Student: The target is the SecDF P1 head subdomain domain-containing protein from Rhodoplanes.

Target sequence: MRLVVLLAAGTSAAVAEPIWLEVSQAIYGTDQRSGQAVVNFILTTAGREVFARFTAENVGRRIDIRVDGRTMLRPVVREAVNGGVGQIPVATVDEGRVLARRLGAEGARLEVEAAE

Starting antibody Fv, VH and VL: VH: QVQLVQSGAEVKKPGSSVKVSCKASGGTLSNFPLSWVRQAPGQGLEWMGWIISVFKMQNYAQKFQGRVIITADESSNTAYMELNSLKSEDTAVYYCAKLRDEFIVTKKPNKNDNSDIWGQGTMVTVSS VL: DIVLTQTPLSLPVSLGDQASISCRSSQSHQDDFIPNLLHWYLQKPGQSPKLLIYKASNRASGVPDRFSGSGSGTDFTLKISRVEAEDLGVYFCSQVSGSLTYTFGAGTKLELK

Predicted complex (target, then binder):
Amino acid sequence: MRLVVLLAAGTSAAVAEPIWLEVSQAIYGTDQRSGQAVVNFILTTAGREVFARFTAENVGRRIDIRVDGRTMLRPVVREAVNGGVGQIPVATVDEGRVLARRLGAEGARLEVEAAE
Amino acid sequence: QVQLVQSGAEVKKPGSSVKVSCKASGGTLSNFPLSWVRQAPGQGLEWMGWIISVFKMQNYAQKFQGRVIITADESSNTAYMELNSLKSEDTAVYYCAKLRDEFIVTKKPNKNDNSDIWGQGTMVTVSS
Amino acid sequence: DIVLTQTPLSLPVSLGDQASISCRSSQSHQDDFIPNLLHWYLQKPGQSPKLLIYKASNRASGVPDRFSGSGSGTDFTLKISRVEAEDLGVYFCSQVSGSLTYTFGAGTKLELK
Repeated sequence: MRLVVLLAAGTSAAVAEPIWLEVSQAIYGTDQRSGQAVVNFILTTAGREVFARFTAENVGRRIDIRVDGRTMLRPVVREAVNGGVGQIPVATVDEGRVLARRLGAEGARLEVEAAE
Repeated sequence: QVQLVQSGAEVKKPGSSVKVSCKASGGTLSNFPLSWVRQAPGQGLEWMGWIISVFKMQNYAQKFQGRVIITADESSNTAYMELNSLKSEDTAVYYCAKLRDEFIVTKKPNKNDNSDIWGQGTMVTVSS
Repeated sequence: DIVLTQTPLSLPVSLGDQASISCRSSQSHQDDFIPNLLHWYLQKPGQSPKLLIYKASNRASGVPDRFSGSGSGTDFTLKISRVEAEDLGVYFCSQVSGSLTYTFGAGTKLELK
């Protein structure tokens, strides 16, 4: 009689919680290399510190970037981001203008979360 | 408040290039559009382009596209304008300036950000 | 690129006169978010230009209330209610396009008769 020990060592999956990033400035434009319409943003000092820690903890992982709860992109973190500068692709320049305006408005939520 | 100080006057021959510097003090130049504007003797103002170095963004007037290169060195807080293939009609005073922009959305705008800031100008003379 | 046409190119005045300077844009491009991106500058002899009016009608900090700007679409006007000696110089309009480029008008020289 053999004992089959199946240790379902349930490692709890890390619970991902969205992290708010406080935006300081935003501008719409076109990425020079691709011609892609984009919004460029820079975080406040507080947002930069939060994002630097978040990206450092998630190097090599896909993250989810949301504005007002809507997913904008799911990039892979290649290295920690310490400068607090980011870019969000948009379909058109006019959509970029609207998004940049929204990011500067009171109550806007720029959030990041580990995806998997 | 940011202050802009430019490099000194230059005399150049046709076909050569010039690189004018613009050093910021009292603040960083990295997060606003830093423009270059020139003025030929007795003439009006010509906007040449801008750089927003934190975003690695440049924009150029169509007239100067392909001849002008605007760069910035954030470590020295200095911007540069290089104009290539000089002609006598490029003789002008070249200004760097923080022009009022209405397109950077700022969540907590500083009251002083409503003012423009101009460098002292750099005379570039192109003669044979 | 936008073309700005200023009239007149030279405006002789006496001190105390009212002065009016026109700027016409080759392009009317307004939207709900960036309306009337037309600005006015004054350049006195030997000086860098200084902002007077932004977004067609707003006075910059420290600009006297004798300066007023108006207009929309393609036609804009700068008025000086009573010209003073310190107002003499060259006036430029400028406009920012939707592609985020700047254009200056050719200038209007305000000078004594």

All structures and binding effects here are computed predictions, with no experimental measurement behind them.

Numbering sequentially along each chain, what comes of mutating VH valine 105 to isoleucine and VL leucine 100 to alanine?

Tutor: The pair is predicted to bind far more weakly. In the parent, VH Val105 makes a backbone hydrogen bond with target Ala26 and rests against Ala100 and Arg101, while VL Leu100 covers target Ile27 and Tyr28. The mutant has no reliable pose, so crowding at one site and lost hydrophobic surface at the other are only guesses.

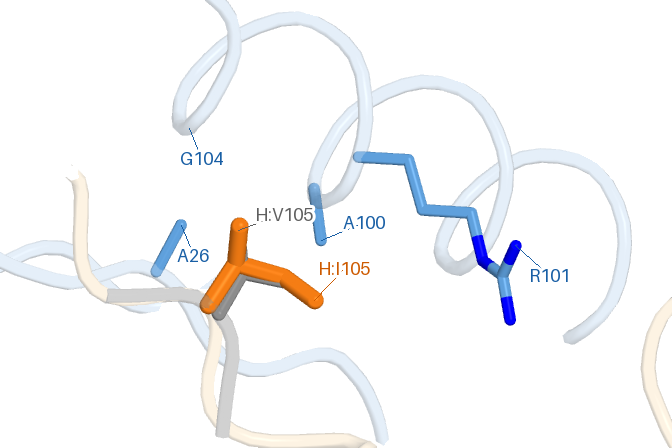
VH valine 105 to isoleucine near target Ala26, Ala100 and Arg101, with the old side chain gray, the new orange and the target blue. The close-ups each come from a single predicted structure, whose polar contacts are dashed; only those that persist from model to model count as bonds in the text.

Student: What about VL glycine 98 to aspartate?

Tutor: It comes out ahead in the prediction and becomes the parent. The backbone hydrogen bond to target Tyr28 persists, and VL Phe33 loses touch with target Val98. No new contact explains the gain, though the negative charge may complement nearby target Arg97.

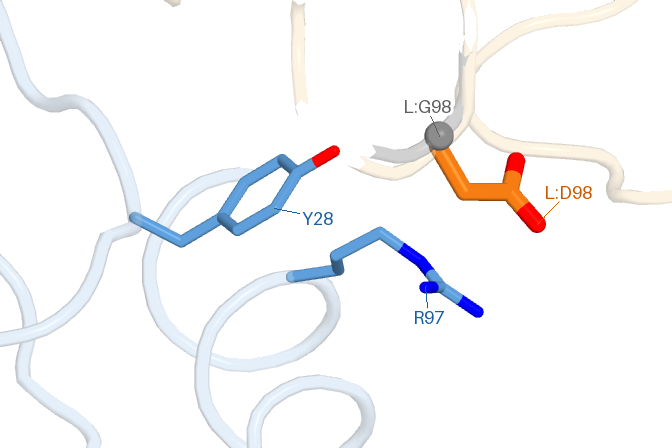
VL glycine 98 to aspartate, with target Tyr28 and Arg97.

Student: And VH methionine 57 to lysine?

Tutor: This is expected to reduce affinity sharply. The methionine lies against target Ile27, and the lysine variant yields no dependable pose. A charge may be hard to accommodate there in this parent.

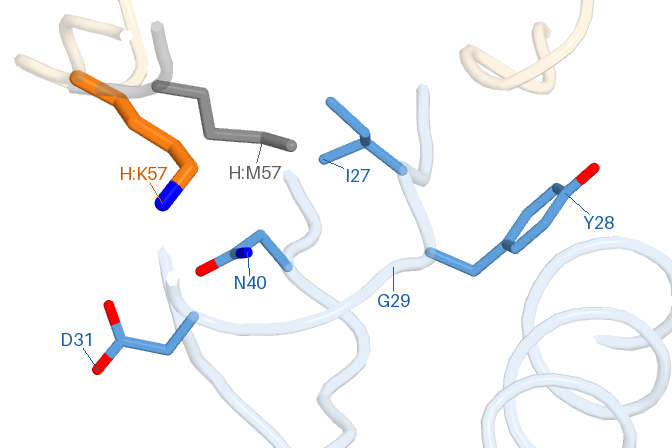
VH methionine 57 to lysine, with target Ile27, Tyr28 and Asn40.

Student: Suppose VL aspartate 31 goes to leucine and VL leucine 100 to methionine.

Tutor: That design falls behind in the prediction. VL Leu31 touches target Arg97 but cannot form the aspartate's salt bridge. VL Met100 keeps contact with target Ile27 and Tyr28, and VH Asn31 settles against target Gln25. The missing salt bridge is the likelier cause, though neither mutation is tested alone.

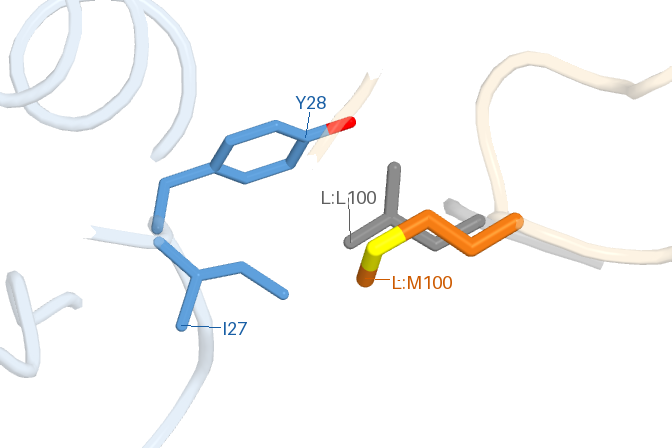
VL leucine 100 to methionine, with target Ile27 and Tyr28.

Student: How does VH asparagine 31 to lysine fare?

Tutor: Predicted affinity is about unchanged, so the parent stays. The asparagine only grazes target Gln25, whereas the longer lysine reaches Ile42. VL Ile34 also meets target Tyr28, but VH Thr106 loses its hydrogen bond to target Gln25, so the changes may cancel.

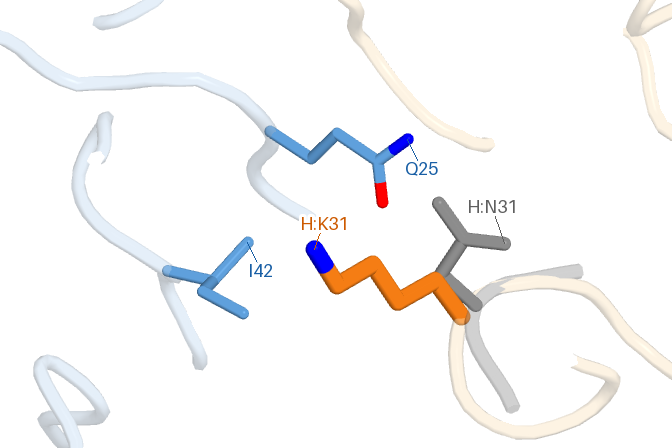
VH asparagine 31 to lysine, with target Gln25 and Ile42.

Student: What happens with VH valine 54 to phenylalanine and VL leucine 100 to glycine?

Tutor: Much weaker binding is predicted. VH Val54 just brushes target Ile42 and Val85, and a ring may not fit there. Glycine also removes the side chain covering target Ile27 and Tyr28. Without a trustworthy pose, both explanations are tentative.

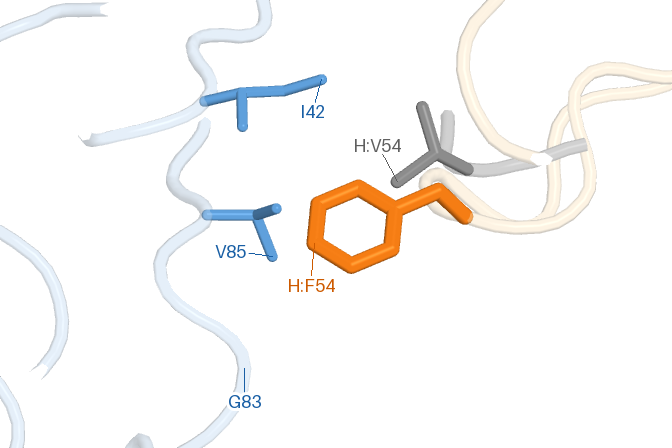
VH valine 54 to phenylalanine, with target Ile42, Gly83 and Val85.

Student: And VH serine 30 to arginine with VH threonine 106 to arginine?

Tutor: Together they are expected to enhance affinity, and both carry forward. Neither residue at VH 30 holds a stable target contact. VH Arg106 still lies against target Gln25, without threonine's hydrogen bond, and VH Val54 now sits against target Ile42. That closer hydrophobic fit may help, but neither arginine can take sole credit.

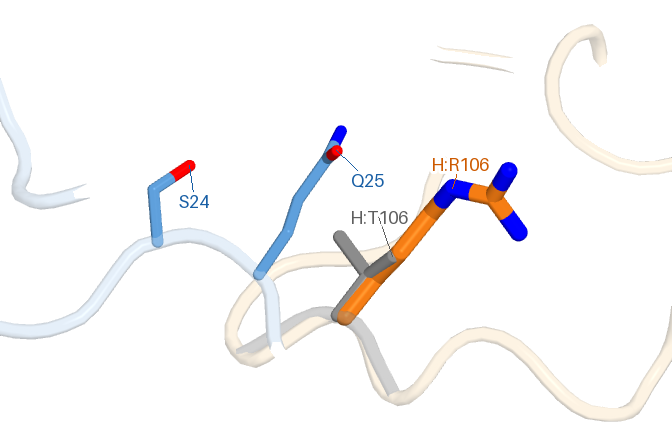
VH threonine 106 to arginine, with target Ser24 and Gln25.

Student: What does VH methionine 57 to lysine do in this parent?

Tutor: Here it comes out about level in the prediction and is not kept. The lysine trades contact with target Ile27 for a hydrogen bond to the backbone of target Thr30, which may compensate. The contrast with the earlier trial suggests that a mutation's effect depends on the surrounding sequence.

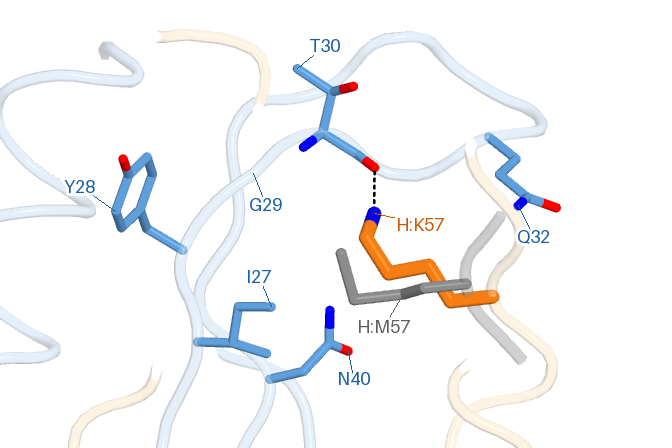
VH methionine 57 to lysine, with target Ile27, Thr30 and Gln32.

Student: What about VH asparagine 31 to alanine plus VH isoleucine 104 to arginine?

Tutor: They come out far behind in the prediction. VH 31 remains marginal to the interface. VH Arg104 still touches target Ile27, but hydrogen-bonds to Gln25 where isoleucine rested against it. VH Val54 loses target Ile42, and VH Gln58 loses a backbone hydrogen bond to target Gln32. Arginine may be a poor substitute for compact hydrophobic bulk, although the alanine could contribute.

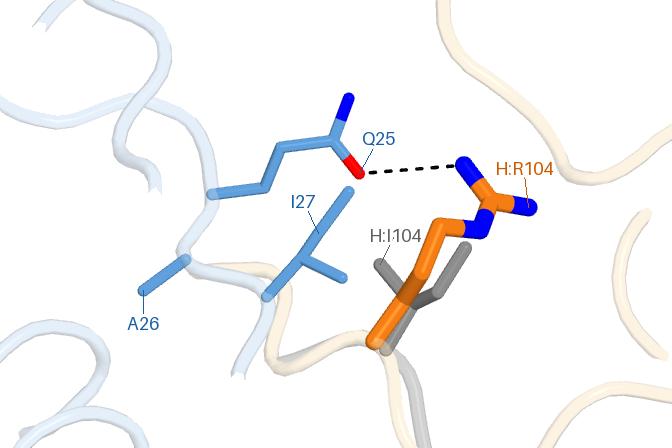
VH isoleucine 104 to arginine, with target Gln25, Ala26 and Ile27.

Student: How about VH arginine 106 to tyrosine and VL phenylalanine 33 to tyrosine?

Tutor: Predicted binding hardly changes, and the parent remains. Each tyrosine keeps its predecessor's partners: target Gln25 for VH 106, and target Arg97 and Arg101 for VL 33, where a flat ring suits the arginine side chains. VH Asn31 gains a hydrogen bond to target Gln25 and VH Lys107 leans on target Ser24, with no evident net benefit.

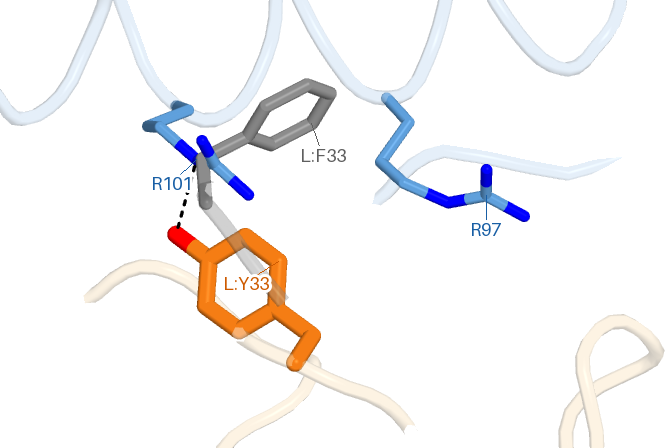
VL phenylalanine 33 to tyrosine, with target Arg97 and Arg101 and the old binder overlaid on the new pose.

Student: And VH arginine 106 to asparagine alone?

Tutor: It is predicted to bind more weakly. The asparagine keeps contact with target Gln25 and adds a hydrogen bond to it, as does VH Asn31, but VH Val54 parts from target Ile42. With the threonine and tyrosine variants, this hints that a large side chain serves better here than a small hydrogen-bonding one.

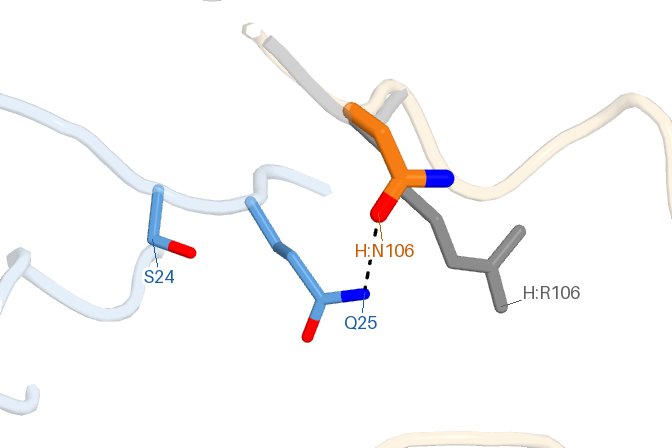
VH arginine 106 to asparagine, with target Ser24 and Gln25.

Student: What follows from VL phenylalanine 33 to isoleucine and VL leucine 100 to arginine?

Tutor: They are expected to reduce affinity greatly. VL Ile33 keeps target Arg97 but exchanges Arg101 for Asp94, and VL Arg100 only skims target Ile27, Tyr28 and Thr30. VH Met57 loses target Ile27, while VL Asp98 and VH Gln58 lose their backbone hydrogen bonds. New hydrogen bonds from VH Arg30 to target Gly83 and VH Asn59 to target Gln32 apparently cannot offset this loosening.

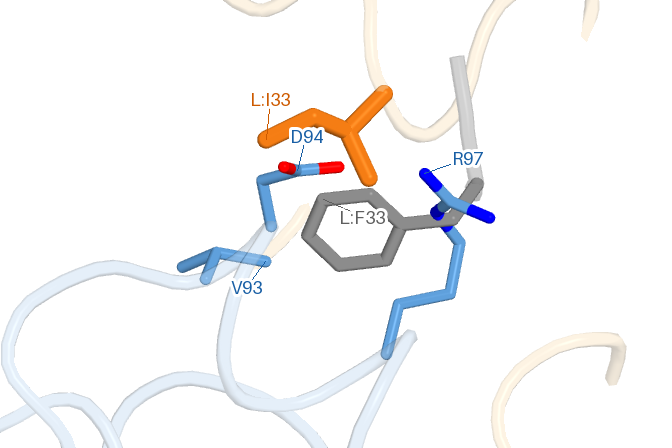
VL phenylalanine 33 to isoleucine, with target Val93, Asp94 and Arg97 and the old binder overlaid on the new pose.

Student: What if VH methionine 57 goes to alanine and VH phenylalanine 103 to methionine?

Tutor: The prediction puts that far behind. Both original residues press on target Ile27. VH Ala57 makes no lasting contact, VH Met103 meets target Tyr28 instead, and the pose shifts. VL Leu100 also loses target Ile27 and VL Phe33 loses target Arg101, though VH Arg106 gains a hydrogen bond to target Gln25. Uncovering Ile27 is a plausible cause.

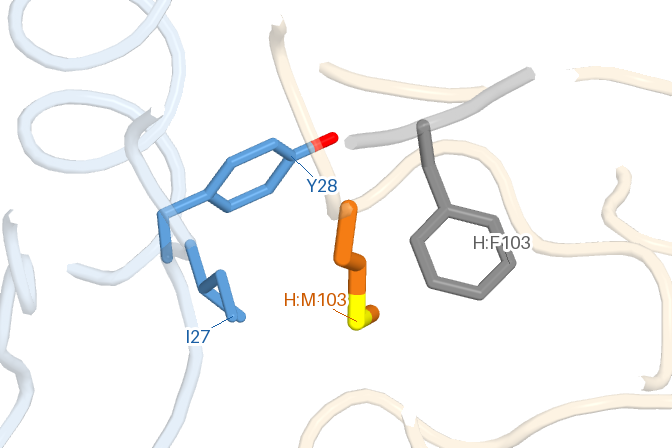
VH phenylalanine 103 to methionine, with target Ile27 and Tyr28.

Student: And VH valine 54 to alanine with VH phenylalanine 55 to tryptophan?

Tutor: Weaker binding is predicted. VH Ala54 still touches target Ile42. VH Trp55 keeps phenylalanine's contacts with target Ile27, Asn40, Phe41, Ile42 and Val85, adding a hydrogen bond to the Phe41 backbone. VH Arg30 and VL Phe33 gain hydrogen bonds too, to target Gly83 and Arg101 respectively. These contacts do not explain the decline.

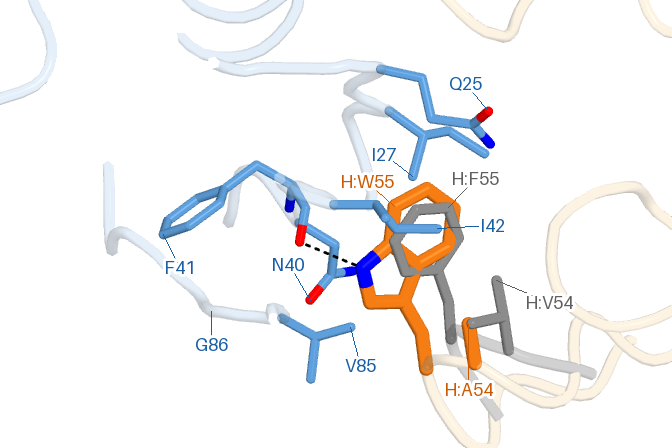
VH phenylalanine 55 to tryptophan and valine 54 to alanine, with target Ile27, Asn40, Phe41, Ile42 and Val85.

Student: What about VH asparagine 31 to lysine with VL proline 35 to aspartate?

Tutor: This pair is predicted to bind more tightly and is kept. Where asparagine made glancing contact, VH Lys31 rests on target Ile42 and forms a backbone hydrogen bond to Gln25. VL 35 has no persistent target contact either way, but VL Asp31 gains contact with target Arg97 and a salt bridge to Arg101, perhaps through a change in its loop. The lysine alone was neutral in an earlier parent, so the credit cannot be divided.

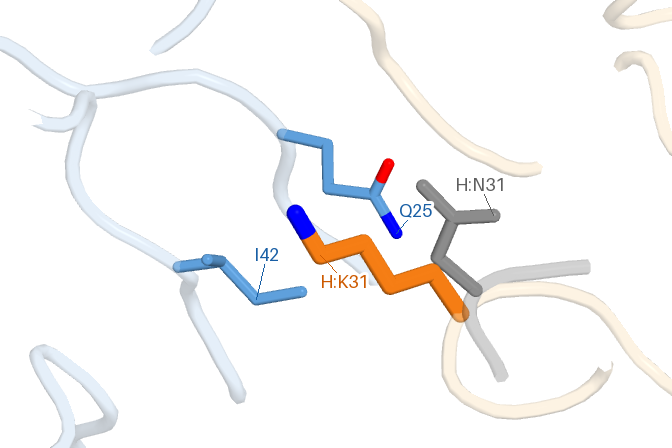
VH asparagine 31 to lysine, with target Gln25 and Ile42.

Student: Which design is best overall?

Tutor: That one, which comes out far ahead of the start in the prediction, with a confidently modelled interface. Its new residues are VH Arg30, Lys31 and Arg106, and VL Asp35 and Asp98.

Final sequence: VH: QVQLVQSGAEVKKPGSSVKVSCKASGGTLRKFPLSWVRQAPGQGLEWMGWIISVFKMQNYAQKFQGRVIITADESSNTAYMELNSLKSEDTAVYYCAKLRDEFIVRKKPNKNDNSDIWGQGTMVTVSS VL: DIVLTQTPLSLPVSLGDQASISCRSSQSHQDDFIDNLLHWYLQKPGQSPKLLIYKASNRASGVPDRFSGSGSGTDFTLKISRVEAEDLGVYFCSQVSDSLTYTFGAGTKLELK

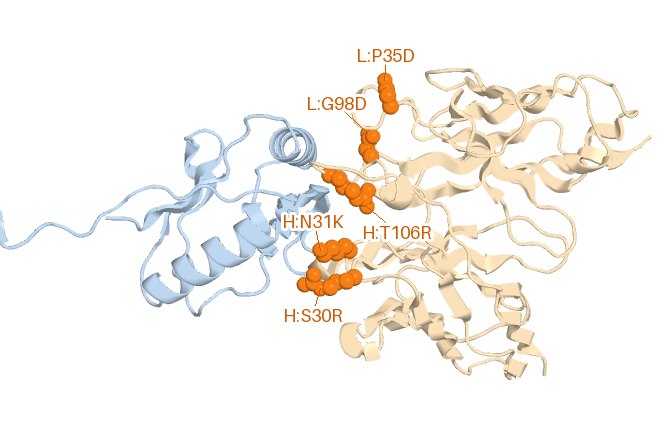
The final complex, with the target pale blue, the binder pale orange and side chains that differ from the start as orange spheres.

Student: So what does this target want from a binder?

Tutor: The predictions favor hydrophobic cover around target Ile27, supplied by VH Phe55, Met57, Phe103 and Ile104 and VL Leu100, with VH Val54 and the chain of Lys31 against target Ile42. Backbone hydrogen bonds from VH Lys107, VH Val105 and VL Asp98 hold target Ser24, Ala26 and Tyr28. Facing the target's Arg97 and Arg101, they favor an acid at VL 31 and an aromatic ring at VL 33. Aspartate is preferred to glycine at VL 98, and a large residue seems to suit VH 106, although it has no firm contact in the final model.

They disfavor shrinking or charging the residues around target Ile27, though that evidence comes mostly from paired mutations and one parent tolerates VH Lys57. They also caution against giving up hydrophobic fit for extra hydrogen bonds.